A methionine on a loop between two helices marks this site on ZapA, a bacterial cell division protein, here from an Acidobacteriota bacterium. The binder was a nanobody, numbered sequentially rather than by an antibody scheme. All structures and effects described here were predicted rather than measured, and real binding may differ.

Target sequence: MTKTRDADIVTVEVFGGQYPVRSNLNAAYVKRIAEYVDRKMHAAADQMRGGDTVRIAVLTALNIADEHFRLLDARASGSDARRLTLELEELIDSALDSPPPSAPKPPKPAQPA

Starting nanobody: QVQLQESGGGLVQPGGSLRLSCSASGSISGFRSMGWYRQALGKQRELVANITSLGSTKYIDSVKGRFTISRDNAKNMVYLQMNSLKPEDTAVYFCNADPGITLADDPPGDYWGQGTQVTVSS

In silico complex, binder last:
């Protein structure tokens, strides 16, 4: 059970529980994610007539997924703005006379189990 | 449940400014969005401005550049700064909080304030 690096573990607090999580993401960013989920879970709990933590977590996940799909739909609707942004990036790249910047790196692939 | 209370309405001359405040009795940081709606006499209630939990804002065209919505999660407040007011802005303004997806056996719908009157006339 030896972990490769303890620096890859961040303990976050969500809805009164503590969760040591491992990732190659920045620790402050992971805590920001946890804080956001915690706020959503408290809001869900306040709006429910009753329910256990599992129902609260599921409702929270649904609302976060709704936000995610709304953001994707908004980006698809803004195709002209995206096209103009790409044109500006090309202009900046040629003005710098350097290799084009890579697309943002994808998140590191999930490590093999 | 969260209760919303508006304040800051009143009578103002054309070209004037007002700042509406919406105080929530609980945390607003978890709502999907909050917003301001208005209802002029004889008209249907219409969206004026909306701000999501992530800070993204939307406005109807007739108020763009004149109105600004903002939120203060620490104080559980939402604001509408209204500048360059016109007589057609005269209405009752309502604060709204959209909880997002809720369970079917919970109370349905958004949270609404009682409204605050804004009157723009000389």
């Amino acid at each position: 059970m030896t972990k490769t690096r303890d620096a890859d573990i961040v303990t976050v607090e969500v809805f009164g529980g503590q969760y040591p999580v491992r990732s190659n993401l920045n620790a402050a960013y992971v805590k920001r994610i946890a804080e956001y989920v915690d706020r959503k879970m408290h809001a869900a709990a306040d709006q429910m007539r009753g329910g256990d933590t599992v129902r609260i977590a599921v409702l929270t996940a649904l609302n976060i997924a709704d936000e995610h799909f709304r953001l994707l739909d908004a980006r698809a609707s803004g195709s002209d703005a995206r096209r103009l942004t790409l044109e500006l990036e090309e202009l900046i790249d040629s003005a710098l006379d350097s290799p084009p910047p890579s697309a943002p790196k994808p998140p590191k692939p999930a490590q093999p189990a | 449940q969260v209760q919303l209370q508006e304040s800051g309405g009143g009578l103002v001359q054309p070209g004037g400014s007002l700042r509406l405040s919406c105080s929530a009795s609980g945390s607003i940081s978890g709502f999907r969005s909050m917003g301001w709606y208005r209802q002029a006499l004889g008209k249907q209630r219409e969206l004026v401005a909306n701000i999501t939990s992530l800070g993204s804002t939307k406005y109807i065209d007739s108020v763009k550049g004149r109105f600004t919505i903002s939120r203060d999660n620490a104080k559980n407040m939402v604001y509408l700064q209204m500048n360059s007011l016109k007589p057609e802005d005269t209405a009752v303004y309502f604060c709204n909080a959209d909880p997002g997806i809720t369970l079917a056996d919970d109370p349905p719908g958004d949270y609404w304030g009682q409204g605050t009157q804004v009157t723009v006339s000389s």

Step 1 made G30F in the binder's CDR1, an edit predicted to be neutral for binding. The nanobody could not be placed reliably on the target with either glycine or phenylalanine, and the starting sequence was retained.

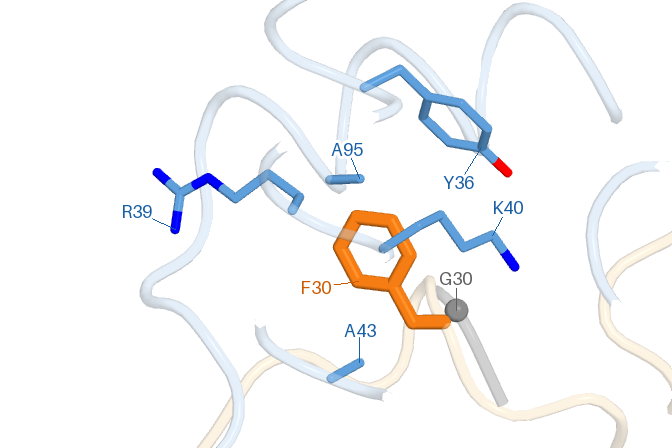
G30F near target R39, K40 and A43, with the old binder overlaid on the new pose, the old side chain gray, the new one orange and target residues blue. Here and below, any dashes link polar atoms that lie close in one sampled model; a bond that most other predictions lack is treated as absent in the text.

In step 2, predicted affinity after S53N in CDR2 stood far above that of the starting design. A well-defined complex emerged, in which the asparagine hydrogen-bonded to target E67 and R70. An amide reaches further than a serine hydroxyl and offers both a donor and an acceptor, which probably suited this acid and base on neighbouring helical turns. The edit was kept.

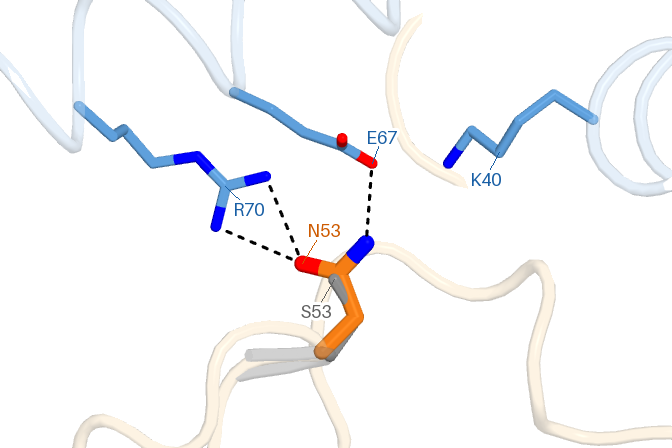
S53N with target K40, E67 and R70, the old binder overlaid on the new pose.

Step 3 combined K58R in CDR2 with I101S and D105I in CDR3, and much of the predicted affinity was lost. Binder K58 had rested on target A110, I101 had lain against target L62 and N63 with a backbone hydrogen bond to the latter, and D105 had formed a salt bridge with target R55. The variant had no dependable placement and was discarded. Removing a hydrophobic contact and a charge pair could explain this, although no edit was isolated.

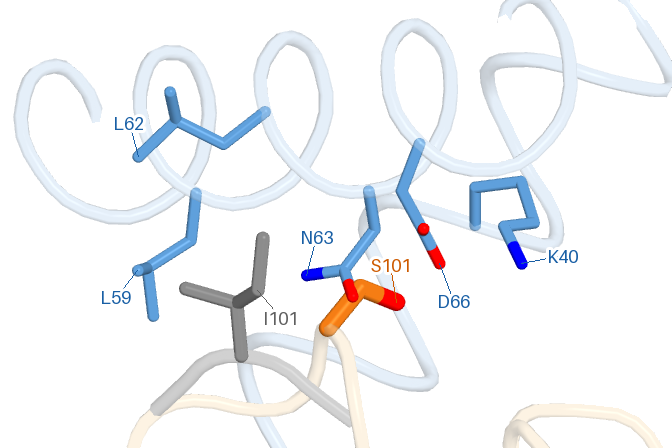
I101S near target L59, L62 and N63, the variant overlaid on the earlier pose.

The T102V variant of step 4 kept its predicted affinity. Threonine and valine are similar in shape, and both only grazed target Q47 and L59, so the hydroxyl of this CDR3 residue seemed to matter little. The pose moved and binder L54 left target R70. The edit was not kept.

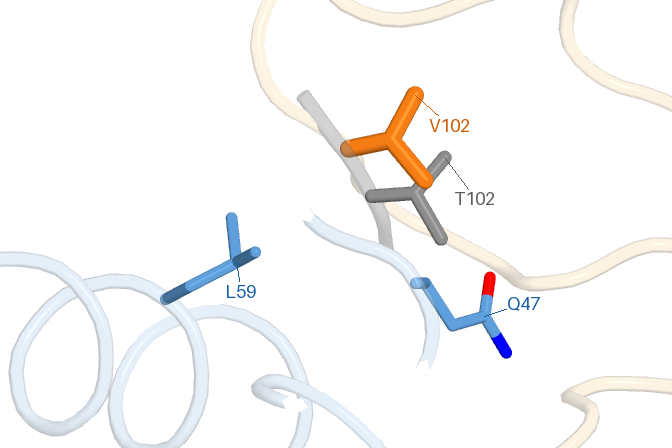
T102V beside target Q47 and L59.

For the L103W variant of step 5, predicted affinity rose sharply. This CDR3 leucine had contacted target M48 and L59, and tryptophan reached R55 and V58 as well. Its broad ring probably covered this largely hydrophobic patch more fully, outweighing the loss of contact between binder P99 and target Q47 as the pose shifted. This became the best design so far.

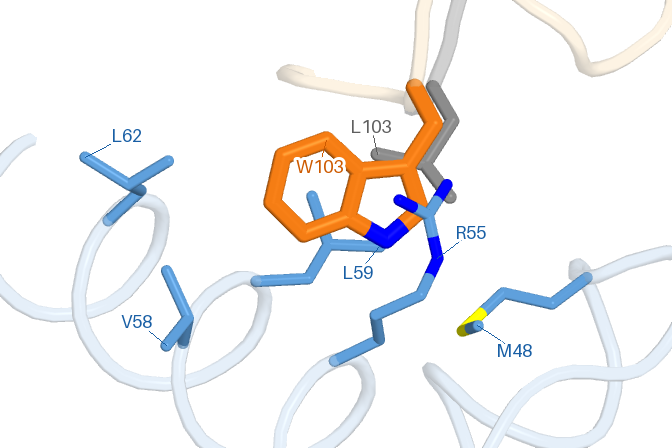
L103W among target M48, R55, V58, L59 and L62.

With D98I in step 6, the binder was expected to grip the target about as well as before. Neither residue at this CDR3 position made a consistent target contact. The altered pose added a backbone hydrogen bond from binder G30 to target Q47, without evident benefit, and D98 stayed.

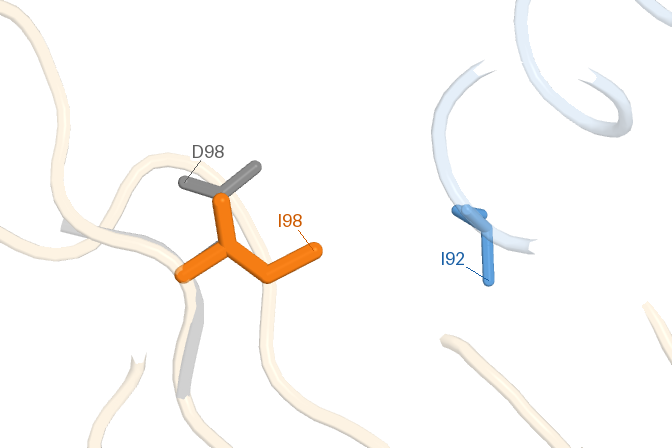
D98I with target I92, the old binder overlaid on the new pose.

Step 7 joined G30N, S56Y and P99F, one in each CDR, and the set was a predicted winner for binding. Binder G30 had only skimmed target K40, A43 and Q47, whereas N30 settled against A43. S56 had lacked a stable partner, whereas Y56 met target A74. P99 had brushed target Q47 and N63, whereas F99 lay across A43, A44 and Q47. Alanines leave a helix face open, which may have favored larger binder side chains.

In the adjusted pose, binder W103 also reached target L62 and hydrogen-bonded to the R55 backbone, while binder Y111 hydrogen-bonded to target Q47. The gain could not be assigned to any single edit, and all three were carried forward.

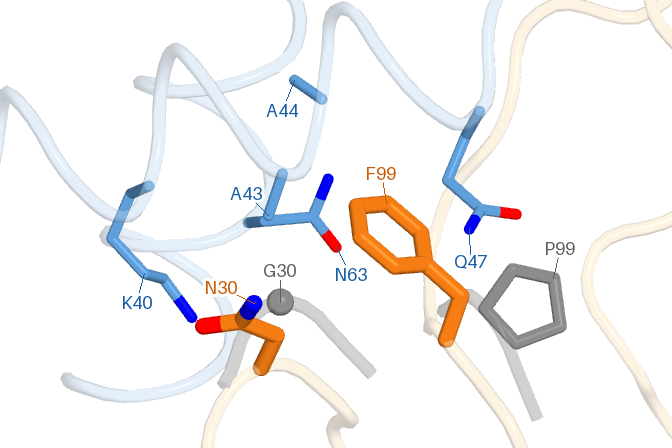
P99F and G30N with target K40, A43, A44, Q47 and N63.

In step 8, predicted affinity after F99L, I101Y and D106L in CDR3 stood far below that of the best design so far. Binder F99 had covered target A43, A44 and Q47, and I101 had fitted against target L59, L62 and N63. Binder D106 had touched target M48 and hydrogen-bonded to the R49 backbone, which a leucine side chain cannot do. No reliable complex remained to show which change was at fault, and the set was dropped.

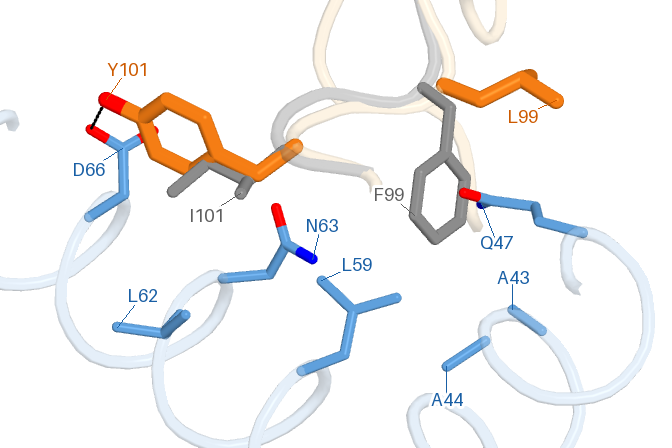
I101Y and F99L with target A43, A44, Q47, L59, L62 and N63.

As a result of S29L in step 9, predicted affinity was neither gained nor lost. The CDR1 serine had no regular partner, and the leucine hydrogen-bonded to target R39 only through its backbone. Meanwhile, the pose moved and binder L54 lost target L71, perhaps offsetting the new bond. S29 was retained.

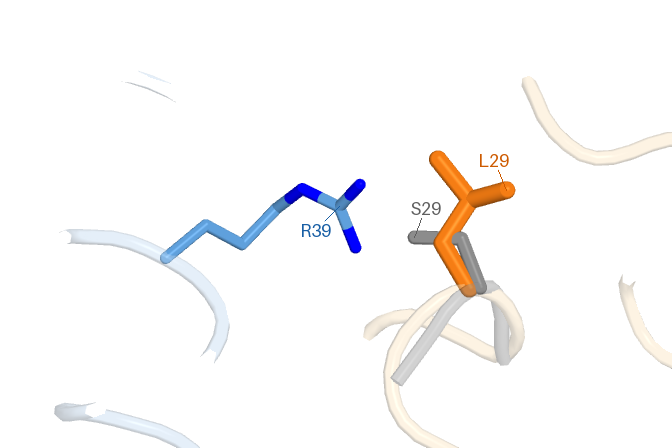
S29L beside target R39, the old binder overlaid on the new pose.

The R32K, N53S and G109R variant of step 10 lost a large part of its predicted affinity. In CDR1, binder R32 had formed a salt bridge with target D66 while lying against the like-charged R70; lysine kept that uneasy proximity but lost the bridge. S53 gave up the hydrogen bonds to target E67 and R70. In CDR3, R109 leaned on target Q47, which glycine had scarcely reached, and hydrogen-bonded to the D46 backbone. Given step 2, the loss of N53 probably contributed. None of the edits was kept.

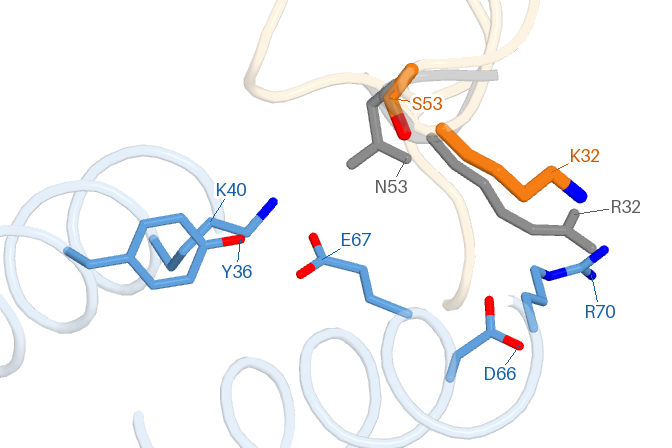
R32K and N53S near target D66, E67 and R70.

For the G109K variant of step 11, predicted affinity stayed level. Like arginine, lysine lay against target Q47 and bonded to the D46 backbone. A long cationic side chain thus seemed tolerated here, pointing to the other two edits as the likelier causes in step 10. The new contacts brought no apparent advantage, and glycine stayed.

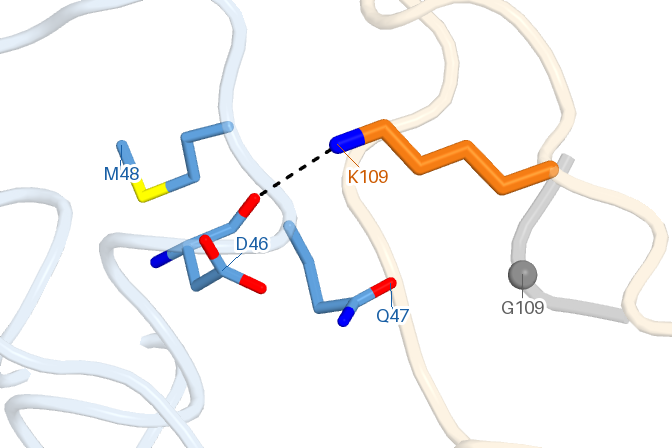
G109K with target D46, Q47 and M48, the old binder overlaid on the new pose.

With T102F in step 12, the binder was predicted to grip the target far worse. Threonine had just brushed target L59, whereas phenylalanine pressed against L62. The pose changed, bringing binder Y56 onto target L71 but taking binder D106 off target M48. Since valine had been tolerated, the ring's bulk was the probable difficulty. The edit was rejected.

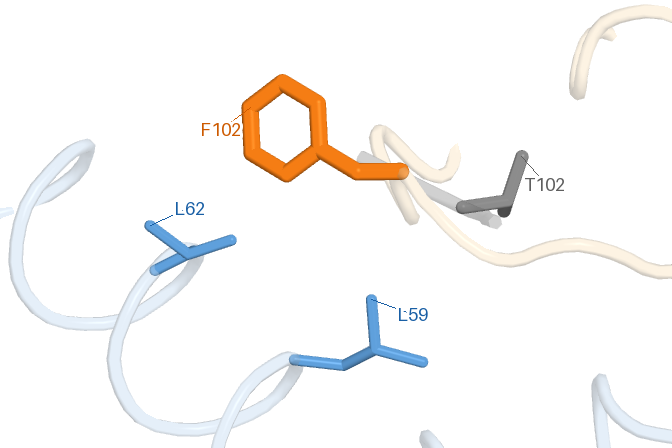
T102F beside target L59 and L62.

Step 13 combined T52E in CDR2 with G100L and P107G in CDR3, and the set was a heavy loser for predicted binding. Where there had been only marginal contact, binder E52 formed a salt bridge with target R70 and L100 rested on target N63. However, G107 gave up most of the proline's contact with target R49. In the shifted pose, binder F99 lost target A43, and W103 lost both target L62 and its bond to the R55 backbone. The additions apparently could not offset a poorly seated CDR3, and the set was discarded.

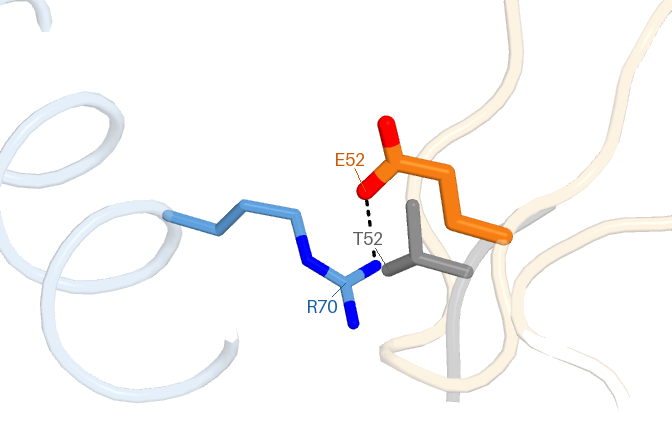
T52E beside target R70.

In step 14, predicted affinity after G100Y stood far below that of the best design so far. Tyrosine lay against target N63, which glycine had hardly touched, but the pose moved and binder Y111 no longer rested on target Q47. As with leucine, a bulky residue here may have displaced the loop. Glycine was retained.

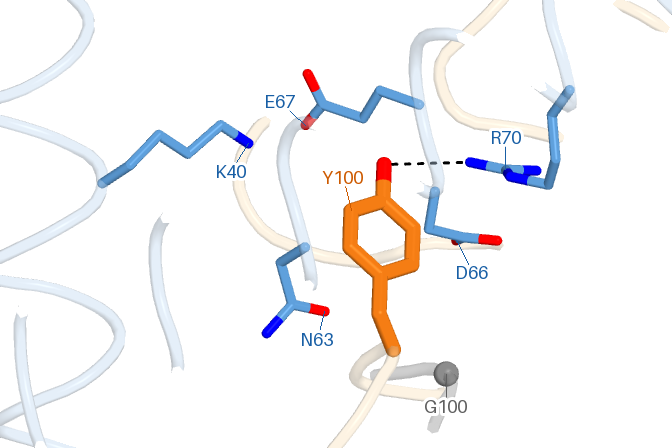
G100Y near target N63, D66 and E67, the old binder overlaid on the new pose.

As a result of G100R in step 15, much of the predicted affinity was lost. Glycine's light contact with target N63 gave way to a complex too uncertain to interpret, and the edit was dropped. The aliphatic, aromatic and charged replacements together suggested that this position had little room or needed glycine's backbone freedom.

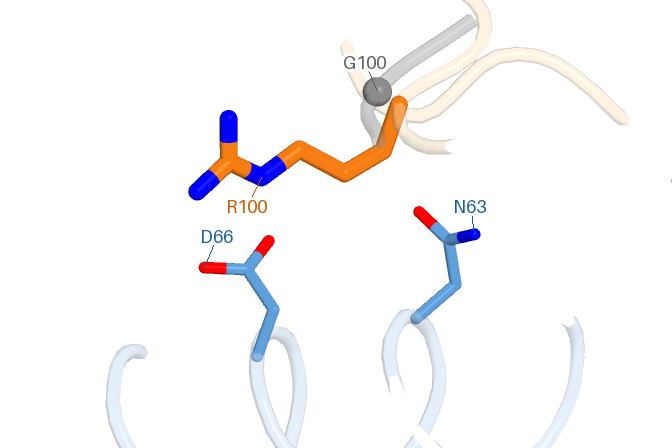
G100R near target N63 and D66, the variant overlaid on the earlier pose.

The W103L variant of step 16 lost predicted affinity. Leucine kept contact with target R55 and L59, but not with M48, V58 or L62, and it lacked the ring NH to bond to the R55 backbone. A new salt bridge between binder D106 and target R55 did not make up the difference. The result agreed with step 5, and tryptophan stayed.

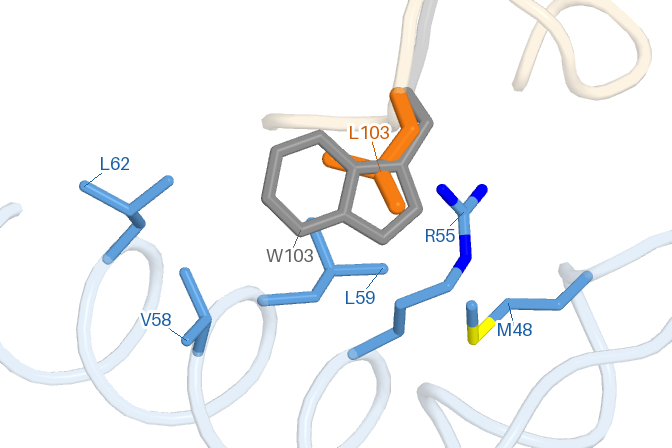
W103L among target M48, R55, V58, L59 and L62.

With Y56I in step 17, the binder was expected to grip the target about equally well. Both residues rested on target A74, despite a change in pose, so neither the ring nor its hydroxyl seemed necessary. The edit was not adopted.

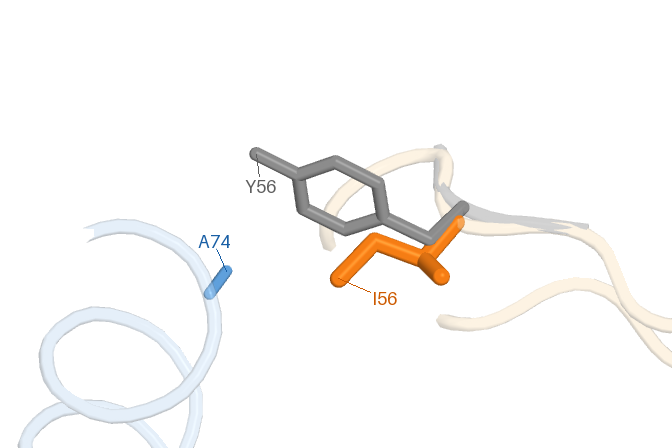
Y56I beside target A74, the old binder overlaid on the new pose.

The best design overall was that of step 7, carrying G30N, S53N, S56Y, P99F and L103W. It had a confidently modelled interface and was predicted to bind far better than the start.

Final nanobody: QVQLQESGGGLVQPGGSLRLSCSASGSISNFRSMGWYRQALGKQRELVANITNLGYTKYIDSVKGRFTISRDNAKNMVYLQMNSLKPEDTAVYFCNADFGITWADDPPGDYWGQGTQVTVSS

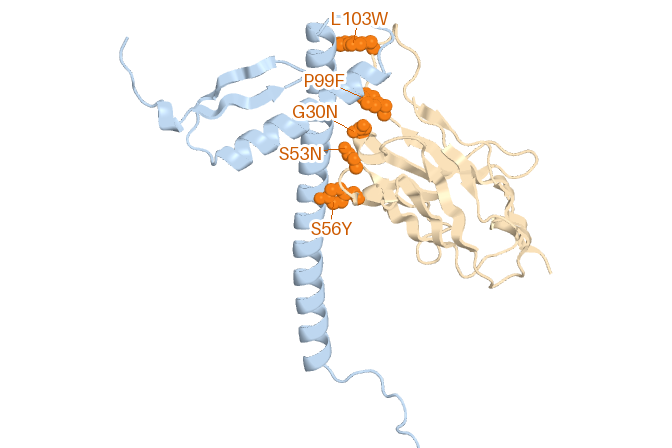
The whole final complex, with the target pale blue, the binder pale orange and side chains that differ from the start as orange spheres.

The predictions favored two features most clearly: tryptophan at binder position 103, covering target M48, R55, V58, L59 and L62, and asparagine at 53, bridging target E67 and R70. Other positions had support only from contacts and grouped edits. Hydrophobic binder residues lay along the helices, with F99 on target A43, A44 and Q47, I101 on L59, L62 and N63, L54 on L71, and tyrosine or isoleucine at 56 on A74. Binder R32 and D105 supplied opposite charges for target D66 and R55, while D106 and P107 held the target's M48–R49 loop. Binder N30 met target A43, and Y111 bonded to target Q47.

The predictions disfavored replacing binder G100 with a large residue, placing a bulky ring at 102, or shrinking W103. Added contacts at 29 and 109 brought no predicted gain, and new contacts in CDR3 did not pay when they unseated existing ones.